# Substitutions in a minibinder against a Flavobacterium tetratricopeptide repeat protein

The binder covered a largely helical surface on a tetratricopeptide repeat protein from Flavobacterium sp. LM5. Phenylalanines and leucines formed a hydrophobic strip across this surface, bordered by serines and charged residues.

Target sequence: MIQKLKYLLLLFFANSFLLFSATQSIDSISIYQEWSNYNTKINNYSKSVHFAKKALKYSQLSKNIEAQIEQNFLVGKLYFDLKNFTEASAYFEQSLQLSLGKASDLEK

Starting minibinder, 87 residues: DDELLDRLARVLKALDEDVERAPTAERRAVAAFRQFAYREYRGLRRAAAEDDDDDDEDIRRAIEVVLRMVRRVRRELRERRRRRRRR

Here is the predicted structure of the unmutated complex.
Amino acid sequence: MIQKLKYLLLLFFANSFLLFSATQSIDSISIYQEWSNYNTKINNYSKSVHFAKKALKYSQLSKNIEAQIEQNFLVGKLYFDLKNFTEASAYFEQSLQLSLGKASDLEK
Amino acid sequence: DDELLDRLARVLKALDEDVERAPTAERRAVAAFRQFAYREYRGLRRAAAEDDDDDDEDIRRAIEVVLRMVRRVRRELRERRRRRRRR
Repeated sequence: MIQKLKYLLLLFFANSFLLFSATQSIDSISIYQEWSNYNTKINNYSKSVHFAKKALKYSQLSKNIEAQIEQNFLVGKLYFDLKNFTEASAYFEQSLQLSLGKASDLEK
Repeated sequence: DDELLDRLARVLKALDEDVERAPTAERRAVAAFRQFAYREYRGLRRAAAEDDDDDDEDIRRAIEVVLRMVRRVRRELRERRRRRRRR
């Protein structure tokens, strides 16, 4: 009975840790993207860029290639809307290289 | 402005042709950018048509950036097609 309870507690904590880790990763990108969008809405472009780059950073840490493609593209669009065309081009280029690299891998 | 926009329109049509000849994975890879480029083209056409704005330099720079990026995407698709034809 006590040994079965220890196993159940370990499984519960392991499942809770996995759920917490997955939720935190997804929440981090989405939360920072929402904060970036909010700051754009209120014309706080310094914070909008700050949070957009945080969403990108977490997409890179997650090693999720689809998230990296999306977040690089969104940062590029934000800089383009802000008329910072040098930065916009750099992020669009990065998004494109990742997209076409994924396409090449699928062809293998 | 009108000449640059007409040039952008022609290069976007040429991009459509390059995309149509590309494998599905490459078409998917550039789809978001292609959609963005067309959306910006339409917006820039509207902004240029207003004619009473001090933003003409910003409009011109925006057109040039979109045009450069579309040409970059076309170059990449054509290079990849050339490599496939040599195998």

The binder met the target mainly through its second and third helices. Helix 2 lay against target residues including Phe73, Phe80, Phe92 and Ser99, while helix 3 ran from the target's Lys83, past Phe85 and Leu96, to Ser104.

All structures and effects on binding were computed from predictions of the interface, and none was measured. Each variant was made from, and compared with, the baseline, meaning the best design up to that point.

## R87Q

Arg87, in the loop at the binder's C-terminus, had no persistent contact with the target. Replacing it with glutamine was predicted to be harmless but brought no gain, so the baseline was kept. Gln87 also stayed clear of the target, which probably explained why the lost charge mattered so little.

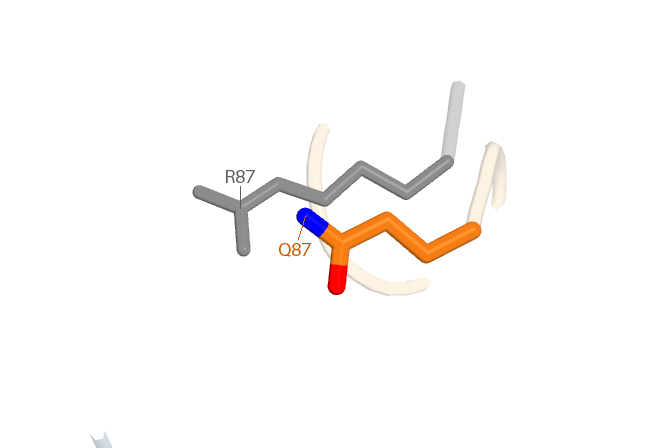
R87Q, with the old side chain in gray and the new in orange; target residues, blue in close-ups, are too distant to appear here. These views use one predicted model apiece and draw its polar contacts as dashes; a bond that most other predictions lack is treated as absent in the text.

## E76V

Valine replaced Glu76, which rested against target Leu100 from binder helix 3. The modelled interface deteriorated sharply. Val76 still touched Leu100, but binder Phe33 lost contact with target Phe73, and binder Arg80 lost its hydrogen bond to target Ser104. A short, β-branched side chain may have changed how the helices sat on the target.

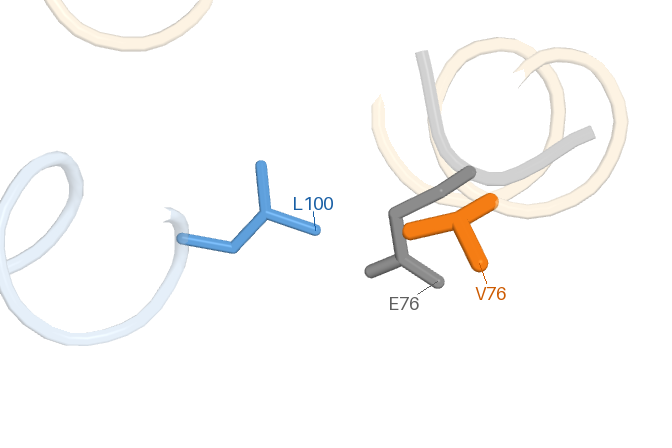
E76V beside target Leu100.

## F36Y

Phe36, in binder helix 2, sat among target Phe73, Lys77, Phe80 and Phe92. Tyrosine here was expected to hurt binding severely. The variant could not be placed reliably on the target, leaving its contacts unknown. The mostly aromatic pocket plausibly offered neither room nor a hydrogen-bonding partner for the added hydroxyl.

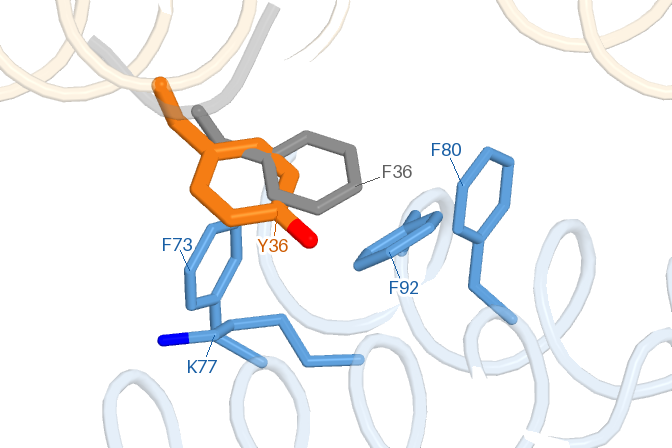
F36Y superimposed on the baseline pose, with target Phe73, Lys77, Phe80 and Phe92.

## A29V

Ala29, in binder helix 2, lay against target Ser99 and Leu100 and made a backbone hydrogen bond to Ser99. Substitution with valine was predicted to be very harmful. Val29 touched target Ser99 and Ala103 but gave up Leu100 and the hydrogen bond, and the bond from binder Arg80 to target Ser104 also disappeared. The extra bulk probably prevented a close approach.

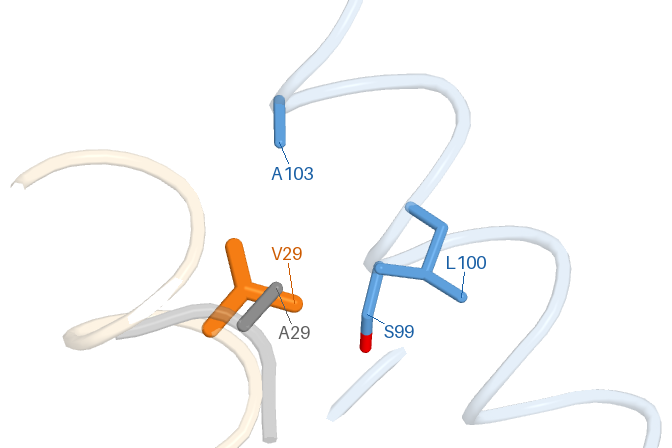
A29V with target Ser99, Leu100 and Ala103.

## R80V

Arg80, in binder helix 3, contacted target Leu100 and formed hydrogen bonds to its backbone and to target Ser104. With valine in its place, the modelled interface deteriorated. Val80 made no lasting contact with the target. New interactions elsewhere, including a hydrogen bond from binder Arg68 to target Ser89, apparently did not make up for arginine's reach and polar tip.

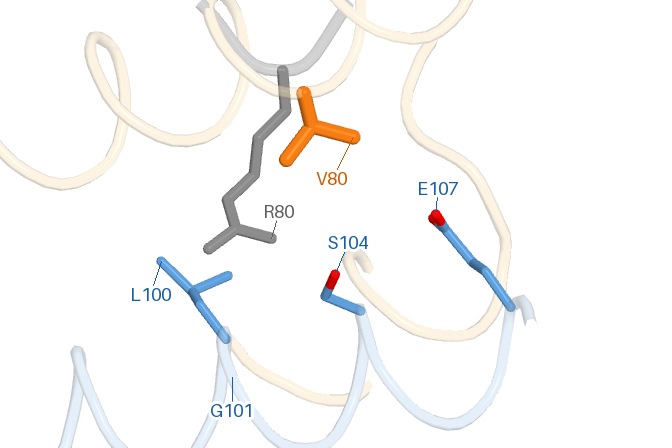
R80V with target Leu100, Gly101, Ser104 and Glu107.

## E76D

Binder Glu76, next to target Leu100, was shortened to aspartate with its charge intact. The substitution was predicted to be highly harmful, and no dependable binding arrangement emerged. Negative charge alone was evidently insufficient. Glutamate's extra methylene may have mattered for covering Leu100 or for stabilizing the helix.

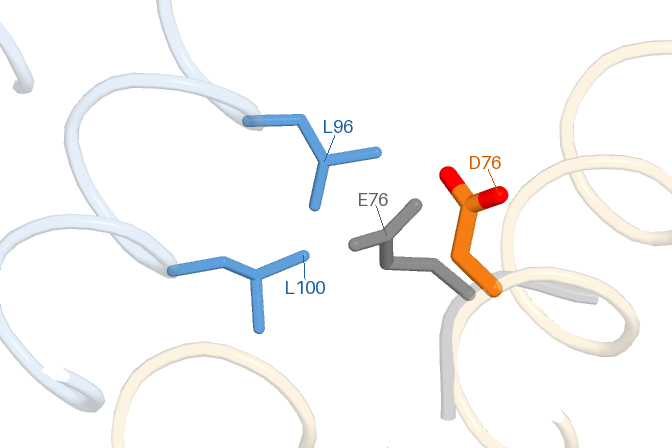
E76D overlaid on the baseline pose, with target Leu96 and Leu100.

## D58E

Asp58, in binder helix 3, lay against Lys83 in a target loop and formed a salt bridge with it. Lengthening it to glutamate was expected to hurt. Glu58 preserved these interactions, while farther along the helix binder Arg68 gained a hydrogen bond to target Ser89 and binder Arg80 lost its bond to target Ser104. The helix may have shifted, but the local contacts did not explain the result.

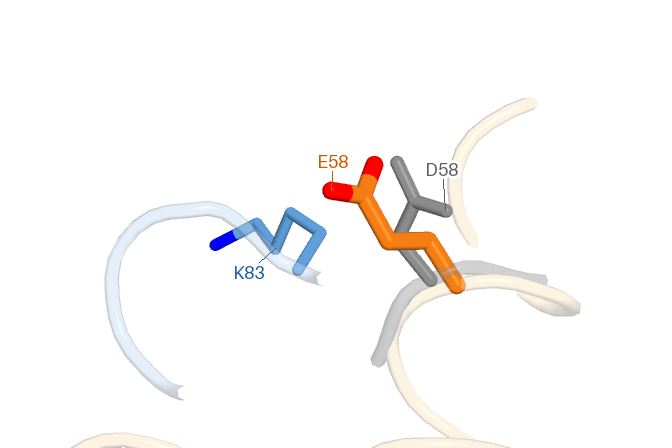
D58E beside target Lys83.

## E40M

Glu40, in binder helix 2, touched target Phe80 and sat near the similarly charged target Asp81. Methionine at this site was predicted to be harmful. Met40 kept the Phe80 contact and removed the apparent repulsion, so the contacts offered no clear reason for the decline.

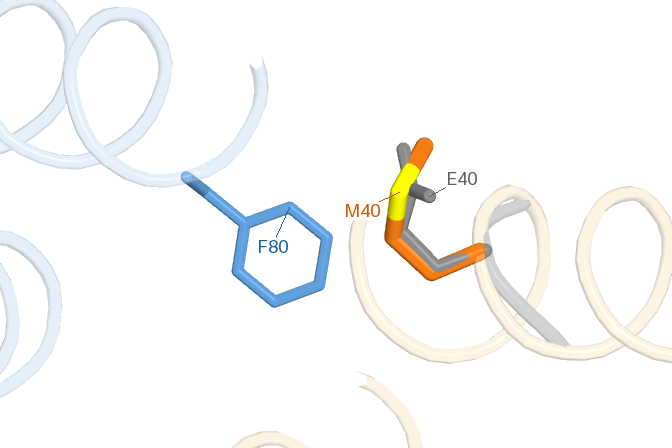
E40M beside target Phe80.

## A29L

Leucine was substituted for binder Ala29, the small residue facing target Ser99 and Leu100. The modelled interface deteriorated greatly, and the binder's position became too uncertain to assign contacts. Because leucine suits helices well, this result and that of valine together pointed to a lack of space.

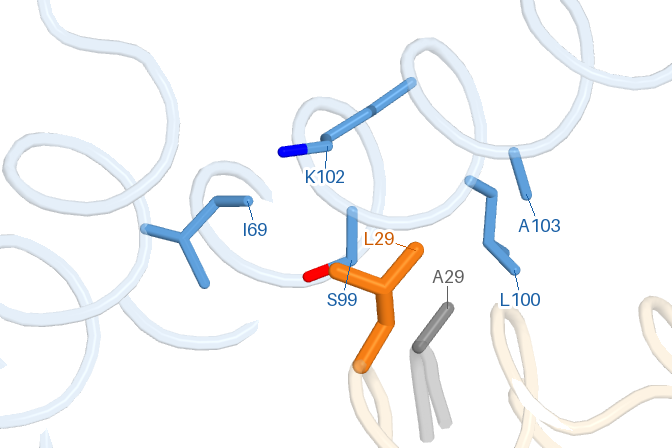
A29L with target Ile69, Ser99, Leu100, Lys102 and Ala103.

## E76I

Binder Glu76, which leaned on target Leu100, became isoleucine. This was expected to hurt, and the starting design remained the baseline. Ile76 only grazed target Gln97 and Leu100. Binder Ala29 and Arg80 lost their hydrogen bonds to target Ser99 and the Leu100 backbone, respectively, and binder Phe33 left target Phe73. Taken with valine and aspartate, isoleucine suggested a preference for a longer side chain without β-branching.

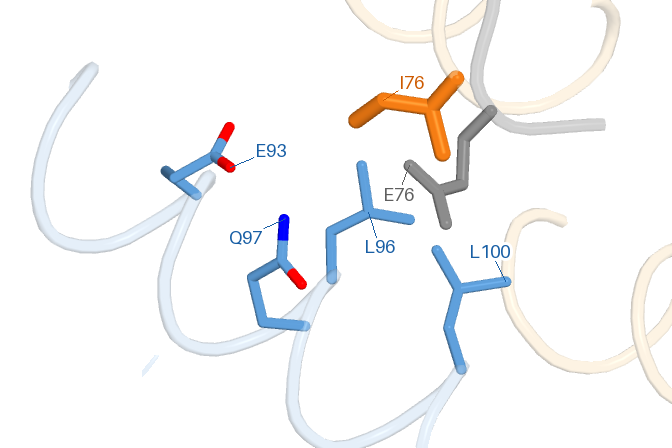
E76I with target Glu93, Leu96, Gln97 and Leu100.

## M69L

Met69, in binder helix 3, contacted target Ser89 and Phe92 near the middle of the site. With leucine there, the modelled interface improved greatly, and the variant became the baseline.

Leu69 kept only the Phe92 contact. On the neighboring helix, however, binder Phe33 now reached target Phe92 and Ser95, while binder Arg80 lost its hydrogen bond to the backbone of target Leu100. Leucine, more compact and less flexible than methionine, may have let the hydrophobic center close more snugly, outweighing that loss.

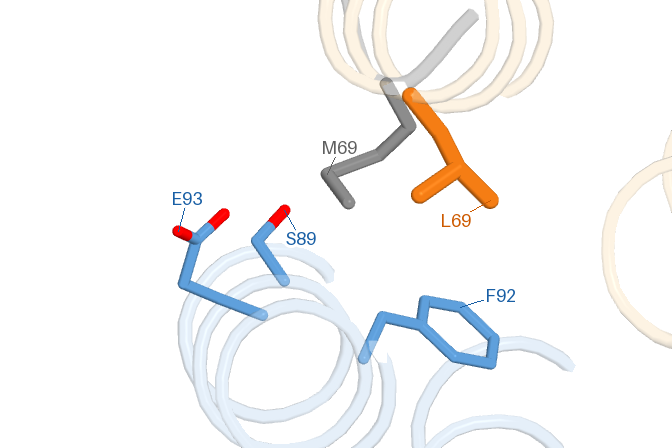
M69L with target Ser89, Phe92 and Glu93.

## R72H

In the M69L baseline, Arg72 of binder helix 3 lay along target Glu93 and formed a salt bridge with it. Histidine was predicted to be harmful here and was not retained. His72 touched target Glu93 and Leu96 with neither a salt bridge nor a hydrogen bond. Its ring may have crowded the carboxylate without providing a polar partner.

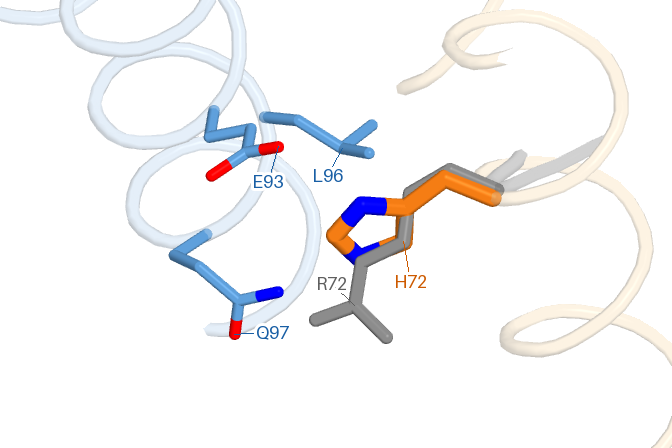
R72H with target Glu93, Leu96 and Gln97.

## A32P

Proline replaced Ala32, a residue of binder helix 2 that touched target Phe73 in the baseline. The substitution was predicted to be helpful and was carried forward with M69L. Pro32 had the same partner, so no new contact accounted for the gain. Although proline often disrupts helices, its ring may have fitted the aromatic side chain better or held the backbone in a favorable shape.

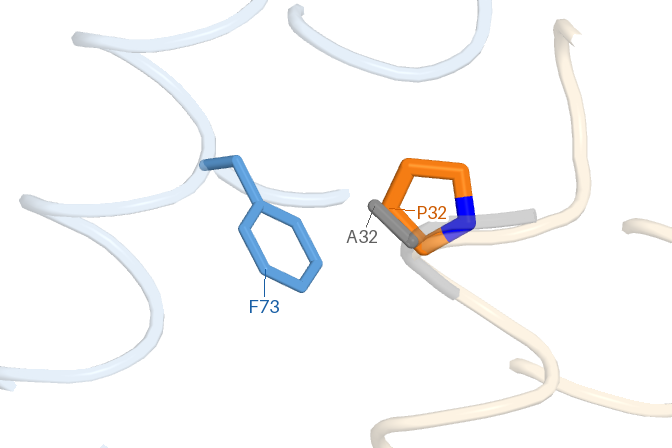
A32P beside target Phe73.

## F33W

In the M69L+A32P baseline, Phe33 of binder helix 2 nestled among target Phe73, Phe92, Ser95 and Leu96. Enlarging it to tryptophan was expected to hurt badly. Trp33 kept these partners, and binder Arg80 regained its bond to the backbone of target Leu100. However, binder Pro32 and Arg72 lost their close packing with target Phe73 and Glu93, respectively, suggesting that the larger ring displaced its neighbors.

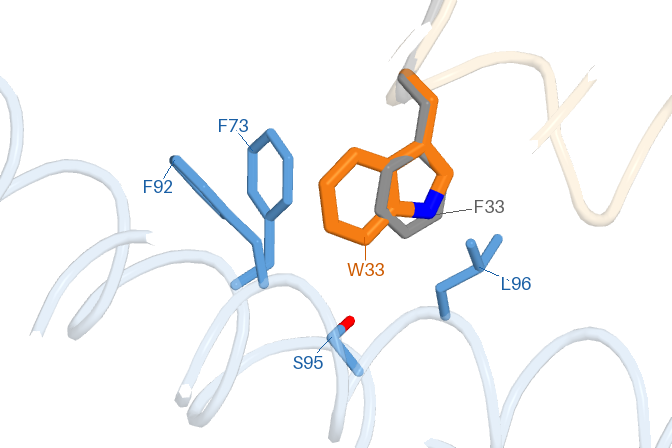
F33W with target Phe73, Phe92, Ser95 and Leu96, the baseline binder superimposed on the variant's pose.

## F36L

Binder Phe36, surrounded by target Phe73, Lys77, Phe80 and Phe92, was changed to leucine. The modelled interface deteriorated. Leu36 still met Phe73 and Phe92 but no longer reached Lys77 or Phe80. Alongside the tyrosine result, this implied a pocket closely matched to an unsubstituted phenyl ring.

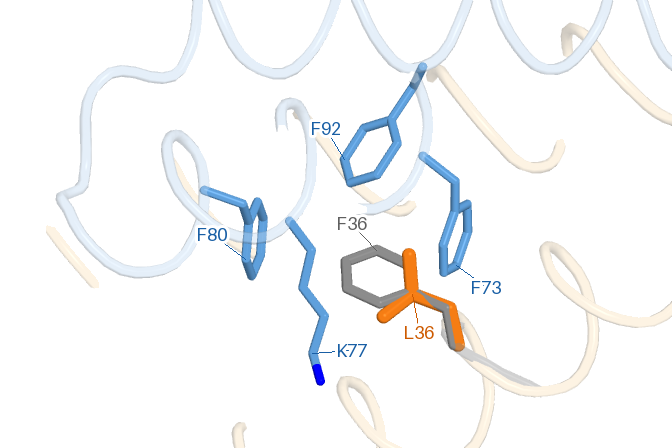
F36L with target Phe73, Lys77, Phe80 and Phe92.

## E40S

Serine replaced binder Glu40, which bordered target Phe80 and Asp81. The substitution was predicted to be harmless, with no advantage over the baseline, and was not adopted. Ser40 merely brushed Phe80. Binder Asp55 gained a salt bridge to target Lys83, and binder Arg39 was no longer near the like charge of target Lys77. Better electrostatics may have offset the reduced packing, a rearrangement not seen with methionine.

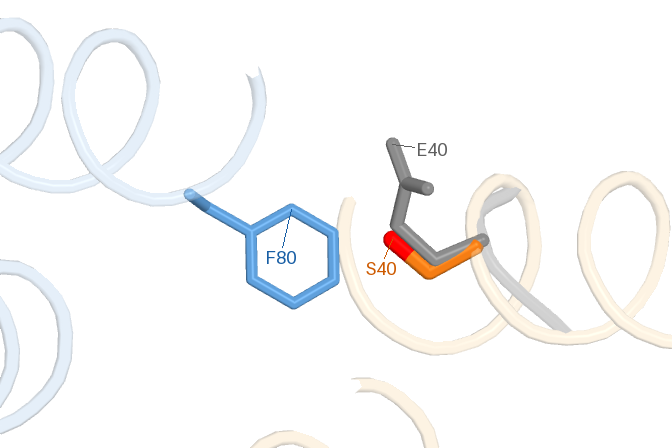
E40S beside target Phe80.

## R72S

Binder Arg72, the salt-bridge partner of target Glu93, was shortened to serine. The modelled interface fared about the same, and the baseline stood. Ser72 formed a hydrogen bond to Glu93, perhaps supplying the polar partner that histidine had not. Changes elsewhere were mixed: among them, binder Val30 and Val65 gained contacts with target Leu100 and Phe92, respectively, while binder Pro32 lost target Phe73.

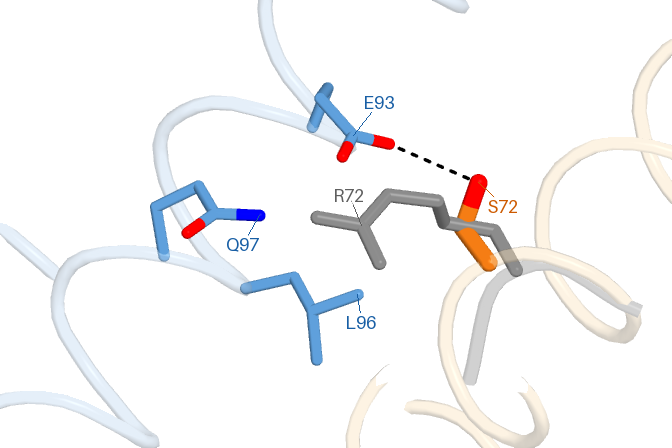
R72S with target Glu93, Leu96 and Gln97.

## E26D

Glu26, in binder helix 2, sat near the negative charge of target Glu107. Aspartate was expected neither to help nor to hurt and was not carried forward. Asp26 remained close to Glu107, so any repulsion presumably persisted. A new salt bridge from binder Arg84 to that glutamate brought no evident benefit.

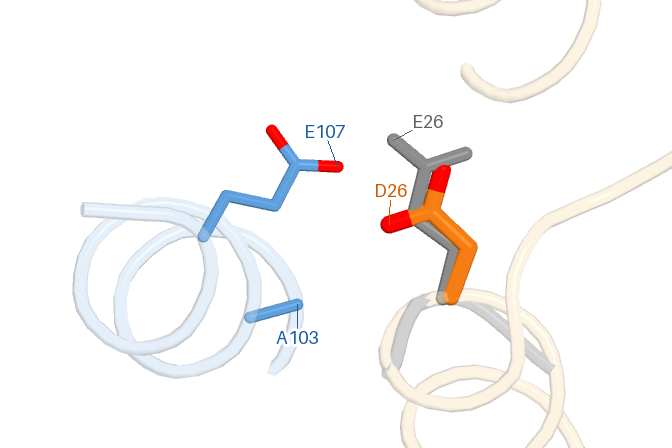
E26D with target Ala103 and Glu107.

## The final design, M69L+A32P

The best design overall carried M69L+A32P. Its interface was predicted with confidence and was greatly improved over that of the starting model.

Final sequence: DDELLDRLARVLKALDEDVERAPTAERRAVAPFRQFAYREYRGLRRAAAEDDDDDDEDIRRAIEVVLRLVRRVRRELRERRRRRRRR

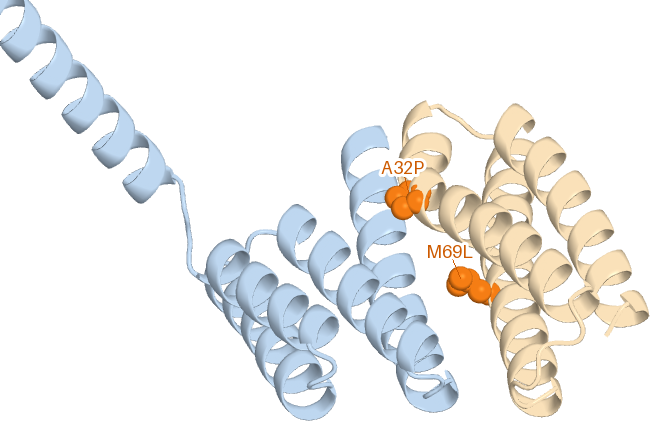
The final complex, with the target in pale blue, the binder in pale orange and the M69L+A32P side chains as orange spheres.

## What the target wanted from a binder

The predictions favored a closely fitted hydrophobic center over target Phe73, Phe80, Phe92 and Leu96. On the binder, this meant phenylalanine at positions 33 and 36, leucine at 69 and proline at 32, with a small alanine at 29 opposite target Ser99. Binder Ala62, Val65, Val66 and Val73 extended the nonpolar surface but were not varied.

Around that center, the models preferred binder Glu76 and Arg80 beside target Leu100, and aspartate over glutamate at binder position 58, opposite target Lys83. Binder position 72 accepted arginine or serine, each a polar partner for target Glu93. Serine at binder position 40, aspartate at 26 and glutamine at 87 were tolerated.

The predictions argued against extra bulk at binder positions 29 and 33, a hydroxyl or a smaller side chain at 36, shortened or β-branched residues at 76, and histidine at 72. They also disfavored every tested exchange of a charged binder residue for a hydrophobic one, at 40, 76 and 80, even though each faced a nonpolar target side chain.